# Maturing a nanobody in silico against the RelE toxin

## The target and its site

The target is RelE, the toxin half of a bacterial toxin–antitoxin pair, known for cutting messenger RNA on the ribosome.

Target sequence: MKVIVRAKAKDDIDDLFAWIAKDNSTVAIKMVVNVHAHINRLETDGLAHMGHAGTVAGTLELVVYPYIIVYKVYERREIVIISVVHGARNR

The binder is a nanobody, a single antibody domain that reaches its target mainly through three loops, CDR1, CDR2 and CDR3. Residues are numbered sequentially along each chain.

Starting binder sequence: EVQLVESGGGTVQPGGSLRLSCEVSGTIFDDHIFGWDRQAPGKQRELVATITRSGRTYYADSVKGRFAISRDKDKNTVYLEMNNLKPEDTAVYYCDVFHIPGRSRSDIISWGQGTQVTVSS

Predicted starting complex, target first:
């Protein structure tokens, strides 16, 4: 599986990093590592659909508390990471 | 190899202003989040400002409303405008580079040699 991280999702990861880093840059790094670890797990054959159905039709959601990775799986063995949102923000 | 060169530090009176500059070389400027740390004698480093790849800014509560971070890709330079300076702002200020990979491992945080800011009468 090939994973493509869209510009929106890159911005979301930057934003969560910067938000956490205000209080602790070590914690911010650990969270980003954990988010990327979950994204990388989707590259493994058989794990692309391990997220649950998203609120937008055709999307999947993978929880990395307190964040949610929103993604879509395409036929050409591609996974697109659409966004990374805070679960409490609801949008 | 990433190189960061800070400048613009100095001594100012309370209420004064300074503009710090950080020239970035050895990397693609647009690929990084940048920040400014400071360390006062006997204190731990404090991240006071961050600017994302898309230009969003974040500040510590202690400097919010007084400091402004910016980036200029044409000059490969990150700035920190510091206004209404207070004695507690006295510290060595470091420019930070955060490389955020699209993979499982976080990137190396790098910083420069620092520039001294002293706020005293």
């Amino acid at each position: 599986m090939k994973v493509i991280v869209r510009a929106k999702a890159k911005d979301d990861i930057d934003d969560l990093f910067a938000w956490i880093a205000k209080d602790n840059s070590t914690v911010a790094i650990k969270m980003v590592v954990n988010v990327h670890a979950h994204i990388n797990r989707l590259e493994t054959d058989g794990l692309a659909h391990m997220g649950h159905a998203g609120t937008v039709a055709g999307t999947l959601e993978l929880v990395v508390y307190p964040y949610i990775i929103v993604y879509k799986v395409y036929e050409r063995r591609e996974i697109v990471i659409i966004s990374v949102v805070h679960g409490a923000r609801n949008r | 190899e990433v190189q960061l060169v800070e400048s613009g530090g100095g001594t100012v009176q309370p209420g004064g202003s300074l503009r710090l500059s950080c020239e970035v070389s050895g990397t693609i400027f647009d690929d990084h989040i940048f920040g400014w740390d400071r360390q006062a004698p006997g204190k731990q480093r404090e991240l006071v400002a961050t600017i994302t790849r898309s230009g969003r800014t974040y500040y510590a509560d202690s400097v919010k409303g007084r400091f402004a971070i910016s980036r200029d890709k044409d000059k490969n330079t990150v700035y920190l405008e510091m206004n209404n300076l207070k004695p507690e702002d006295t510290a060595v200020y470091y420019c930070d580079v955060f490389h955020i990979p699209g993979r499982s491992r976080s990137d190396i945080i790098s910083w420069g040699q620092g520039t001294q800011v002293t706020v005293s009468s």

The site is a helical surface of the toxin. It mixes acidic residues (Asp11, Asp14, Asp15), greasy ones (Ile13, Phe17, Ala18, Trp19, Ala21, Ile29, Val32, Val33), basic ones (Lys10, Lys22, Lys30) and the polar Ser25 and His36. A binder therefore has to satisfy both charge and hydrophobic surface here.

Every structure and every outcome below comes from computation, not from experiment. Each candidate carries one or more mutations and is compared with the baseline, the best design so far. A candidate predicted to be better becomes the new baseline; otherwise its mutations are dropped.

## Candidate 1: p.Tyr58Phe/p.Ile100Leu/p.Gly102Ser

So here's the deal with the p.Tyr58Phe/p.Ile100Leu/p.Gly102Ser variant: it is predicted to bind the target worse. The baseline stays as it is.

In the baseline, Tyr58 of CDR2 hydrogen-bonds to target Asp15 and rests against Asp15 and Ala18. In CDR3, Ile100 covers target Phe17, while Gly102 only grazes His36 and Asn40. Phe58 cannot make the tyrosine's side-chain hydrogen bond, which may contribute to the loss. However, the candidate's binding position is not modelled reliably, so its new contacts are unknown and the three mutations cannot be separated.

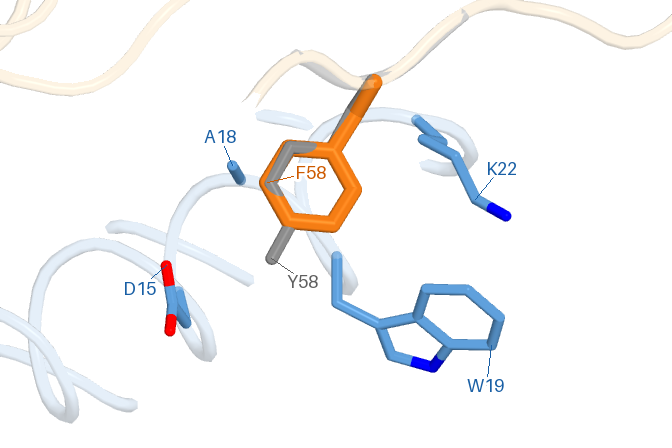
Close-up of p.Tyr58Phe laid onto the earlier design's pose, with the old side chain gray, the new one orange and target residues Asp15, Ala18, Trp19 and Lys22 blue. Dashes in these pictures mark polar contacts in a single prediction; only those that persist from model to model count as bonds in the text.

## Candidate 2: p.Ile33Leu/p.Tyr58Phe

Binding of the target by this binder after p.Ile33Leu/p.Tyr58Phe is predicted to remain comparable. Neither mutation is carried forward.

Ile33, in CDR1, touches target Asp14 and Phe17; Leu33 keeps only Phe17. Phe58 loses the hydrogen bond to Asp15 but still lies against Ala18. The binder also shifts on the target. Both replacements are hydrophobic, which plausibly preserves enough of the greasy contact to offset what is lost.

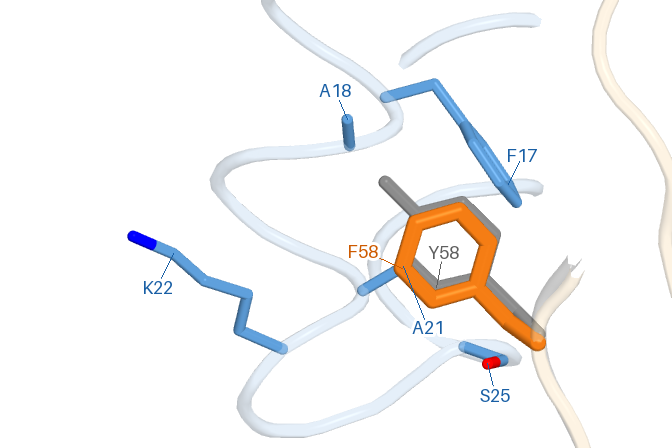
Close-up of p.Tyr58Phe, the old binder laid onto the new pose, near target residues Phe17, Ala18, Ala21, Lys22 and Ser25.

## Candidate 3: p.Phe98Asp/p.Ser104Glu

After p.Phe98Asp/p.Ser104Glu, the binder is predicted to bind much more loosely. The baseline is unchanged.

Phe98 sits in CDR3 and lies against target Phe17. Ser104, in the same loop, has no lasting contact. Aspartate is small and charged, so it is a poor substitute for an aromatic ring beside a greasy residue, and this probably hurts. The candidate has no trustworthy modelled pose, and the share due to Glu104 is unknown.

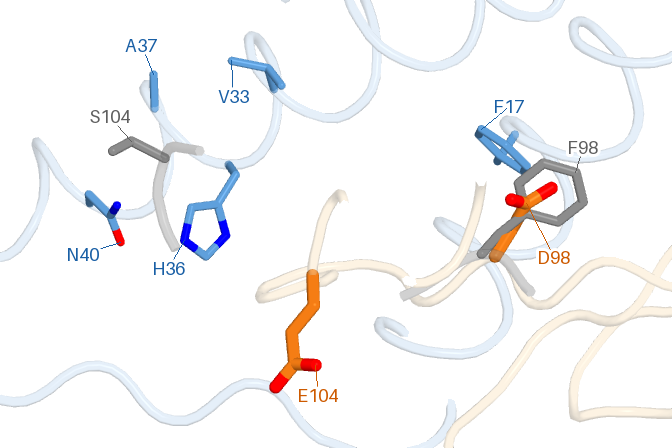
Close-up of p.Phe98Asp/p.Ser104Glu near target residues Phe17, Val33, His36, Ala37 and Asn40.

## Candidate 4: p.Ile33Leu/p.Ile109Arg

The binder bearing p.Ile33Leu/p.Ile109Arg is predicted to outperform the baseline. Both mutations are carried forward.

Leu33 keeps the contacts of Ile33 with target Asp14 and Phe17. In CDR3, Ile109 rests on target Ile29, whereas Arg109 holds no steady contact. The neighboring binder residue Ile108 takes over at Ile29, so the greasy contact there is retained. That may explain how the change is tolerated, but the contacts do not show clearly why the candidate ranks higher.

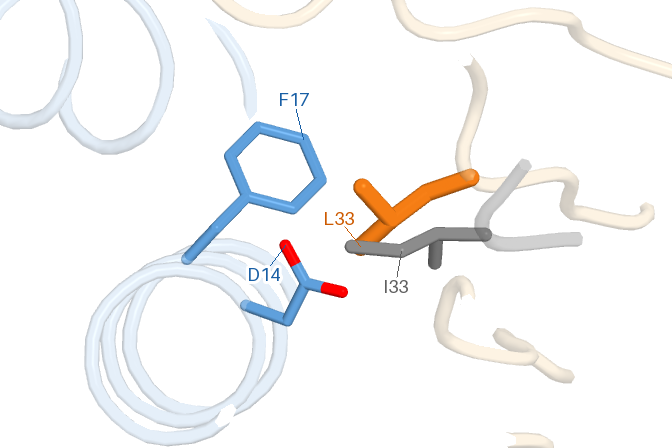
Close-up of p.Ile33Leu near target residues Asp14 and Phe17.

## Candidate 5: p.Thr57Gln/p.Phe98Gly/p.Ile100Ser

So here's the deal with the p.Thr57Gln/p.Phe98Gly/p.Ile100Ser variant: it is predicted to bind the target far worse. The baseline is kept.

Phe98 covers target Phe17, and Ile100 covers Phe17 and Val32. Thr57, in CDR2, has no steady contact. Glycine has no side chain and serine is small and polar, so CDR3 likely gives up much of its hydrophobic surface. No dependable pose emerges, and the three effects remain entangled.

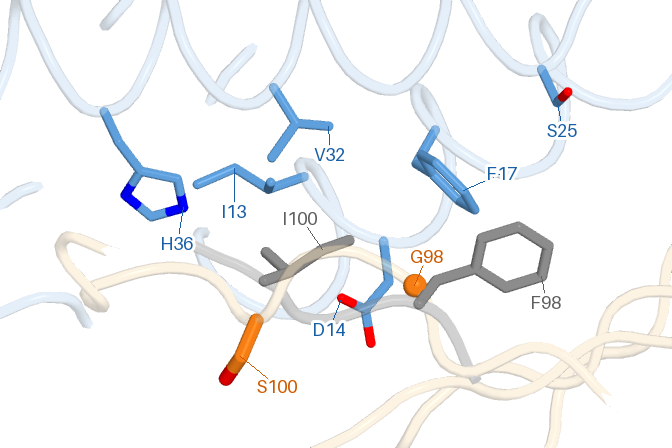
Close-up of p.Phe98Gly/p.Ile100Ser near target residues Ile13, Asp14, Phe17, Ser25, Val32 and His36.

## Candidate 6: p.Leu33Val/p.Arg56Ile/p.Phe98Arg

Binding of the target by this binder after p.Leu33Val/p.Arg56Ile/p.Phe98Arg is predicted to deteriorate sharply. None of the three is kept.

Leu33 touches target Asp14 and Phe17. Arg56, in CDR2, forms a salt bridge with target Asp15, and Phe98 again covers Phe17. Isoleucine has no charge to offer Asp15, and arginine replaces an aromatic ring with a charged chain; either loss could matter. The model gives no reliable pose that would tell them apart.

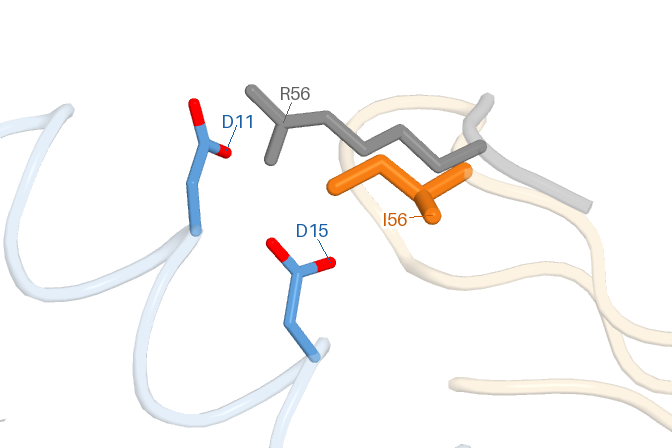
Close-up of p.Arg56Ile laid onto the earlier design's pose, near target residues Asp11 and Asp15.

## Candidate 7: p.Pro101Glu/p.Ser104Tyr

After p.Pro101Glu/p.Ser104Tyr, the binder is predicted to bind more tightly. Both mutations join the baseline.

Pro101, in CDR3, lies against target His36, while Glu101 only brushes it. Residue 104 has no steady contact either as serine or as tyrosine. The visible gain is next door, where the backbone of Ile100 now hydrogen-bonds to His36. This may help by replacing a loose contact with a polar one, though which mutation brings it about is unclear.

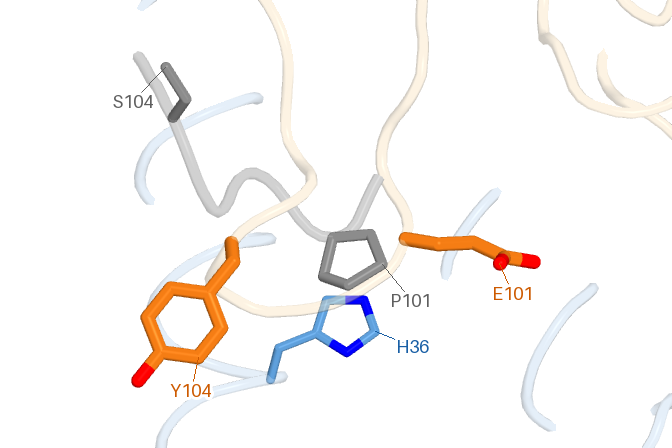
Close-up of p.Pro101Glu/p.Ser104Tyr near target residue His36.

## Candidate 8: p.Arg53Lys/p.Arg103Gly

The binder bearing p.Arg53Lys/p.Arg103Gly is predicted to underperform the baseline by a wide margin. It is set aside.

Arg53, in CDR2, makes a salt bridge with target Asp14 and a backbone hydrogen bond to the same residue. Lys53 keeps the positive charge, yet in the model it pairs with target Glu43 instead. Arg103, in CDR3, lightly touches His36 and Asn40; Gly103 gains a backbone hydrogen bond to target Arg41. The whole binder sits differently, so the loss of the Asp14 anchor is a likely contributor, but not an isolated one.

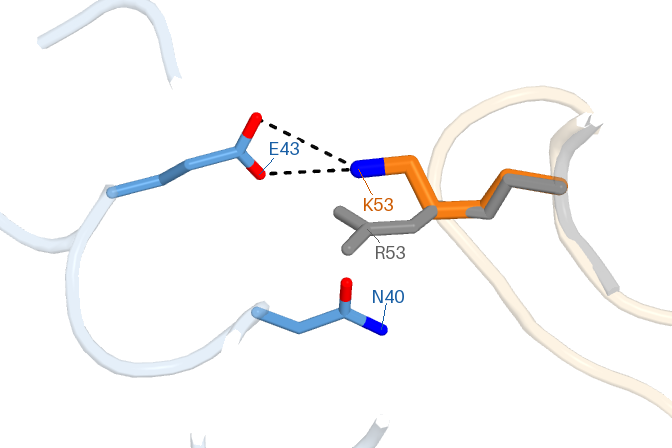
Close-up of p.Arg53Lys, the old binder laid onto the new pose, near target residues Asn40 and Glu43.

## Candidate 9: p.Arg53Asn/p.Tyr59Trp

So here's the deal with the p.Arg53Asn/p.Tyr59Trp variant: it is predicted to bind the target far worse. The baseline stands.

Arg53 again starts out bound to target Asp14 by charge and through its backbone. Asparagine is neutral, so it cannot form that salt bridge, a probable cost. Tyr59, also in CDR2, merely skims target Lys22, and what the larger tryptophan does there is unknown because the pose is not reliable.

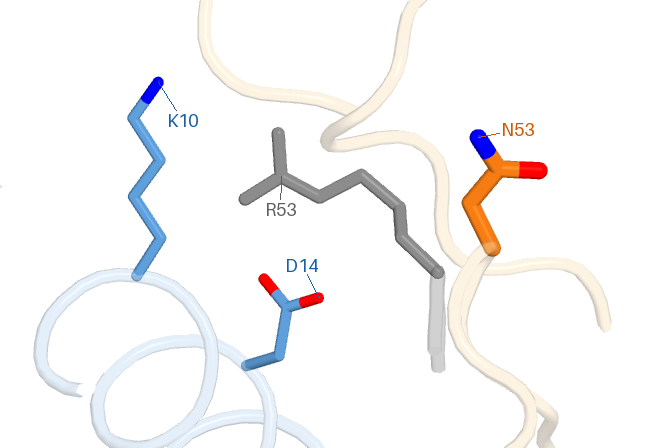
Close-up of p.Arg53Asn laid onto the earlier design's pose, near target residues Lys10 and Asp14.

## Candidate 10: p.Phe98Gly/p.Glu101Pro

Binding of the target by this binder after p.Phe98Gly/p.Glu101Pro is predicted to deteriorate strongly. Both mutations are dropped.

The second mutation restores the starting design's proline at a position where glutamate only lightly touches target His36. The first removes the ring that covers target Phe17. Losing that ring is the more obvious chemical loss, but the two are tested together and without a dependable pose, so this remains an inference.

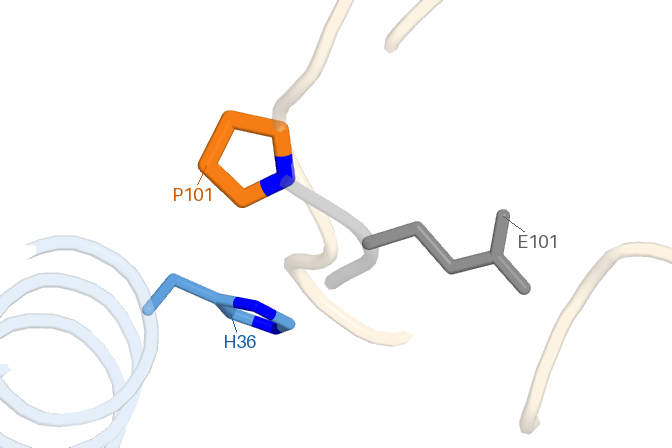
Close-up of p.Glu101Pro laid onto the earlier design's pose, near target residue His36.

## Candidate 11: p.His99Arg/p.Ile100Leu

After p.His99Arg/p.Ile100Leu, the binder is predicted to bind more tightly. Both mutations enter the baseline.

Ile100 touches target Ile13, Phe17 and Val32, and its backbone hydrogen-bonds to His36. Leu100 gives up Ile13 but keeps the rest, as might be expected of a side chain of similar size and greasiness. Residue 99, also in CDR3, has no steady contact before or after. Elsewhere, Arg109 gains a hydrogen bond to target Ser25, which may account for part of the improvement.

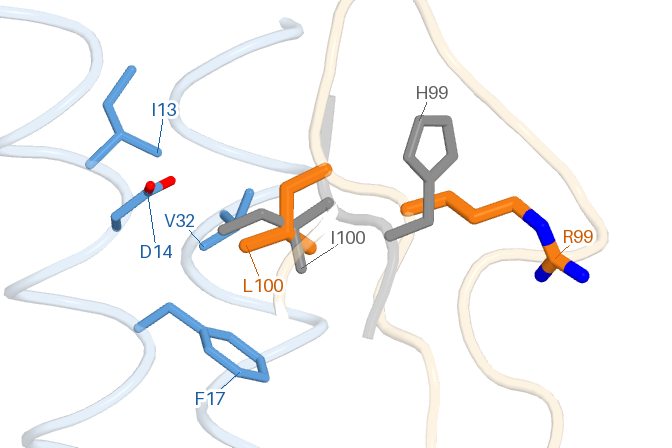
Close-up of p.His99Arg/p.Ile100Leu near target residues Ile13, Asp14, Phe17 and Val32.

## Candidate 12: p.Thr52Phe/p.Arg103Lys

The binder bearing p.Thr52Phe/p.Arg103Lys is predicted to fall far short of the baseline, which is retained.

Thr52, in CDR2, sits against target Asp14. Arg103, in CDR3, now forms a salt bridge with target Glu43. Lysine preserves the positive charge, whereas phenylalanine puts a large, greasy ring where a small polar residue was. Crowding at position 52 is therefore a reasonable suspicion, but with no reliable pose it cannot be confirmed.

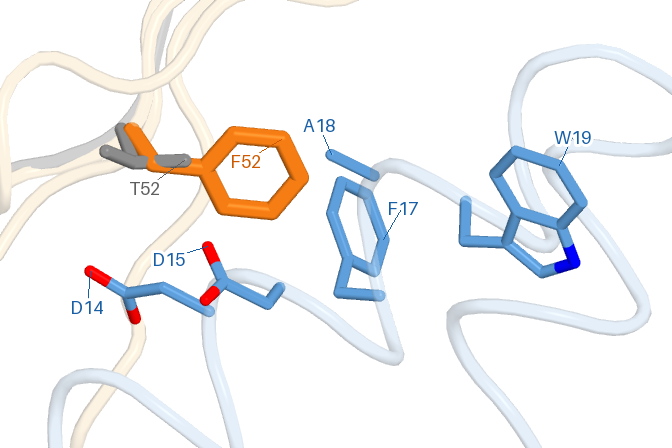
Close-up of p.Thr52Phe laid onto the earlier design's pose, near target residues Asp14, Asp15, Phe17, Ala18 and Trp19.

## Candidate 13: p.Arg53Tyr/p.Tyr58Ile

So here's the deal with the p.Arg53Tyr/p.Tyr58Ile variant: it is predicted to bind the target far worse. Neither mutation survives.

Arg53 holds target Asp14. Tyr58 now has a broad footprint, touching Asp15, Ala18, Trp19 and Lys22 as well as hydrogen-bonding to Asp15. Tyrosine at 53 lacks the positive charge, and isoleucine at 58 lacks both the ring and the hydroxyl. Both changes plausibly cost binding, but the new pose is too uncertain to divide the blame.

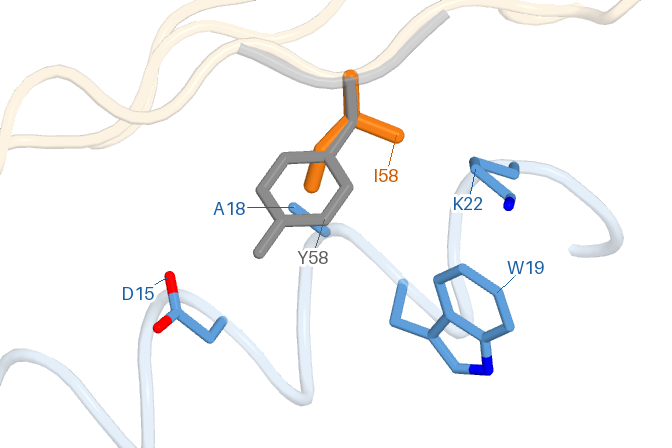
Close-up of p.Tyr58Ile laid onto the earlier design's pose, near target residues Asp15, Ala18, Trp19 and Lys22.

## Candidate 14: p.Arg56Ser/p.Tyr58Asp/p.Tyr59Val

Binding of the target by this binder after p.Arg56Ser/p.Tyr58Asp/p.Tyr59Val is predicted to deteriorate severely. The baseline is untouched.

Here the model does show the new contacts. Ser56 loses the salt bridge to target Asp15 and holds nothing steadily. Asp58 gains a salt bridge with target Lys22 but gives up the tyrosine's other contacts. Val59 loses the slight touch on Lys22. Farther off, binder residues Leu47 and Thr50 let go of Ala21 and Ala18. One new ion pair probably cannot repay so much lost contact.

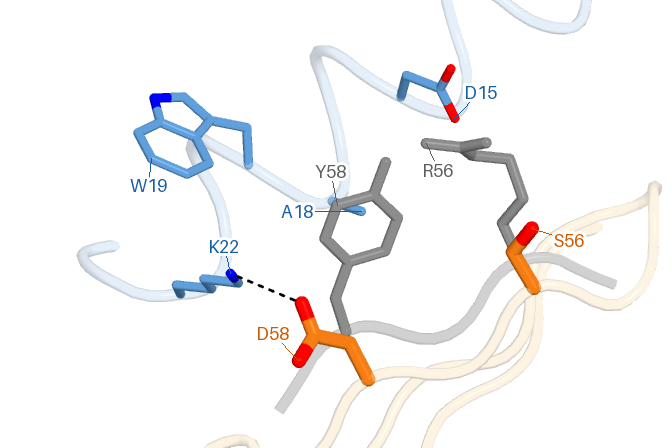
Close-up of p.Arg56Ser/p.Tyr58Asp near target residues Asp15, Ala18, Trp19 and Lys22.

## Candidate 15: p.Arg53Asn/p.Phe98Tyr

After p.Arg53Asn/p.Phe98Tyr, the binder is predicted to bind much more loosely. Both mutations are discarded.

Asn53 again lacks the charge that pairs with target Asp14. Tyr98 keeps an aromatic ring for target Phe17 but adds a polar hydroxyl. The missing charge is the simpler explanation, yet the hydroxyl may also be unwelcome. No dependable pose settles the question.

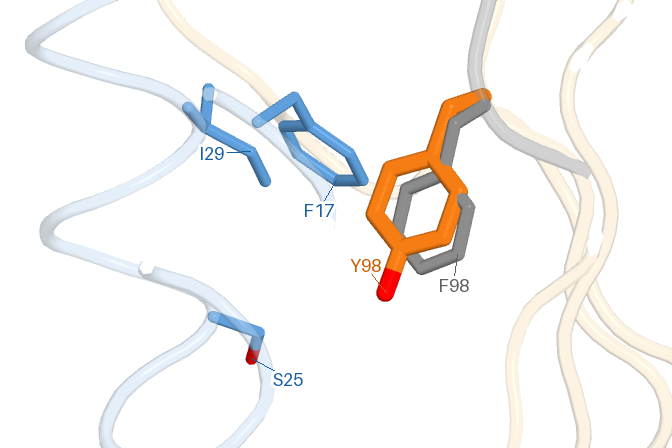
Close-up of p.Phe98Tyr laid onto the earlier design's pose, near target residues Phe17, Ser25 and Ile29.

## Candidate 16: p.Phe34Tyr/p.Tyr58Phe/p.Gly102Ser

The binder bearing p.Phe34Tyr/p.Tyr58Phe/p.Gly102Ser is predicted to outperform the baseline. All three mutations are carried forward.

Phe58 loses the hydrogen bond to target Asp15 but keeps its contacts with Asp15, Ala18, Trp19 and Lys22. The aromatic ring, which both side chains share, probably sustains this footprint. Residue 34, in CDR1, has no steady contact in either form, and Ser102 loses a faint touch on His36. The contacts thus show what is preserved, not where the gain comes from.

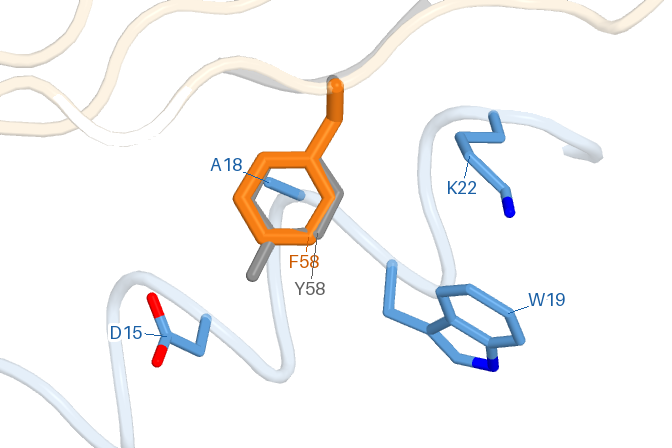
Close-up of p.Tyr58Phe near target residues Asp15, Ala18, Trp19 and Lys22.

## Candidate 17: p.Arg53Ala/p.Arg109Phe

So here's the deal with the p.Arg53Ala/p.Arg109Phe variant: it is predicted to bind the target far worse. The baseline remains.

Alanine cannot form the salt bridge that Arg53 makes with target Asp14. Arg109 now hydrogen-bonds to target Ser25 and lies along Ile29; phenylalanine could still offer greasy contact but not that side-chain hydrogen bond. Both losses may count, and no reliable pose weighs one against the other.

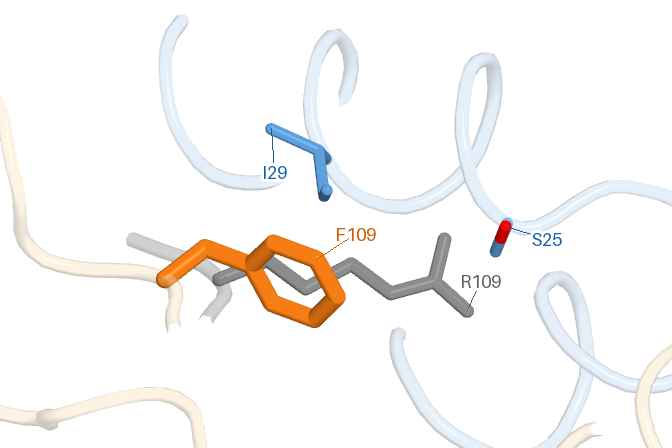
Close-up of p.Arg109Phe laid onto the earlier design's pose, near target residues Ser25 and Ile29.

## Candidate 18: p.Arg53Gln/p.Phe58Ala

Binding of the target by this binder after p.Arg53Gln/p.Phe58Ala is predicted to deteriorate drastically. Neither mutation is adopted.

Gln53, being neutral, loses target Asp14 and only skims Lys10. Ala58 leaves the Asp15, Ala18, Trp19 and Lys22 area and ends up near Phe17, Ser25 and Ile29, because the binder adopts a different pose. Losing a charge and an aromatic ring together likely undermines the original placement.

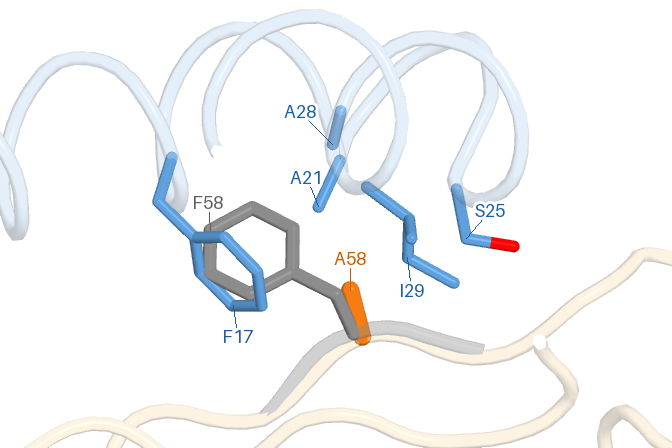
Close-up of p.Phe58Ala, the old binder laid onto the new pose, near target residues Phe17, Ala21, Ser25, Ala28 and Ile29.

## The final design

The best design is therefore the baseline set by candidate 16, which is predicted to bind far better than the starting binder. It combines p.Ile33Leu, p.Phe34Tyr, p.Tyr58Phe, p.His99Arg, p.Ile100Leu, p.Pro101Glu, p.Gly102Ser, p.Ser104Tyr and p.Ile109Arg.

Final binder sequence: EVQLVESGGGTVQPGGSLRLSCEVSGTIFDDHLYGWDRQAPGKQRELVATITRSGRTFYADSVKGRFAISRDKDKNTVYLEMNNLKPEDTAVYYCDVFRLESRYRSDIRSWGQGTQVTVSS

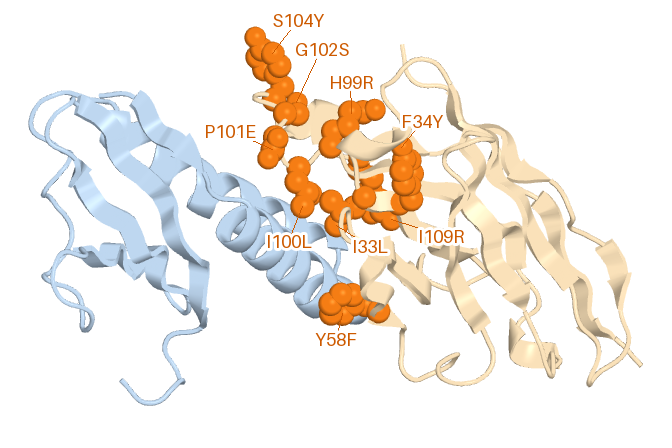
The whole final complex, with the target pale blue, the binder pale orange and the side chains that differ from the start shown as orange spheres.

## What this target wants from a binder

The predictions favor a positively charged CDR2 facing the toxin's acidic residues. Arg53 pairs with target Asp14, and every replacement tried, including lysine, accompanies a large predicted loss. Arg56 does the same for Asp15, and both neutral replacements fare badly. Each was changed alongside other residues, so the pattern is suggestive but not proof for either position.

They also favor a greasy center around target Phe17. Phe98 is best left alone: aspartate, glycine, arginine and even tyrosine all appear in much weaker candidates, though never by themselves. Leucine sits at 33 and 100 in the final design, although at 100 it also appears in one weaker candidate; valine at 33 and serine at 100 appear only in much weaker ones. Position 58 appears to want an aromatic ring. Phenylalanine gives mixed results depending on its companions but belongs to the final design, whereas isoleucine, aspartate and alanine all coincide with large losses.

At the edge of CDR3, Ile108 covers target Ile29, and Arg109 adds a hydrogen bond to Ser25. The backbone at 100 supplies another to His36. Thr52 is probably best kept small, on the evidence of one paired test. One untested concern remains: Arg105 lies close to target Lys30, and like charges repel.

In short, the predictions favor keeping the arginines on the aspartates and the hydrophobic side chains on Phe17, and exploring mutations around them rather than at them.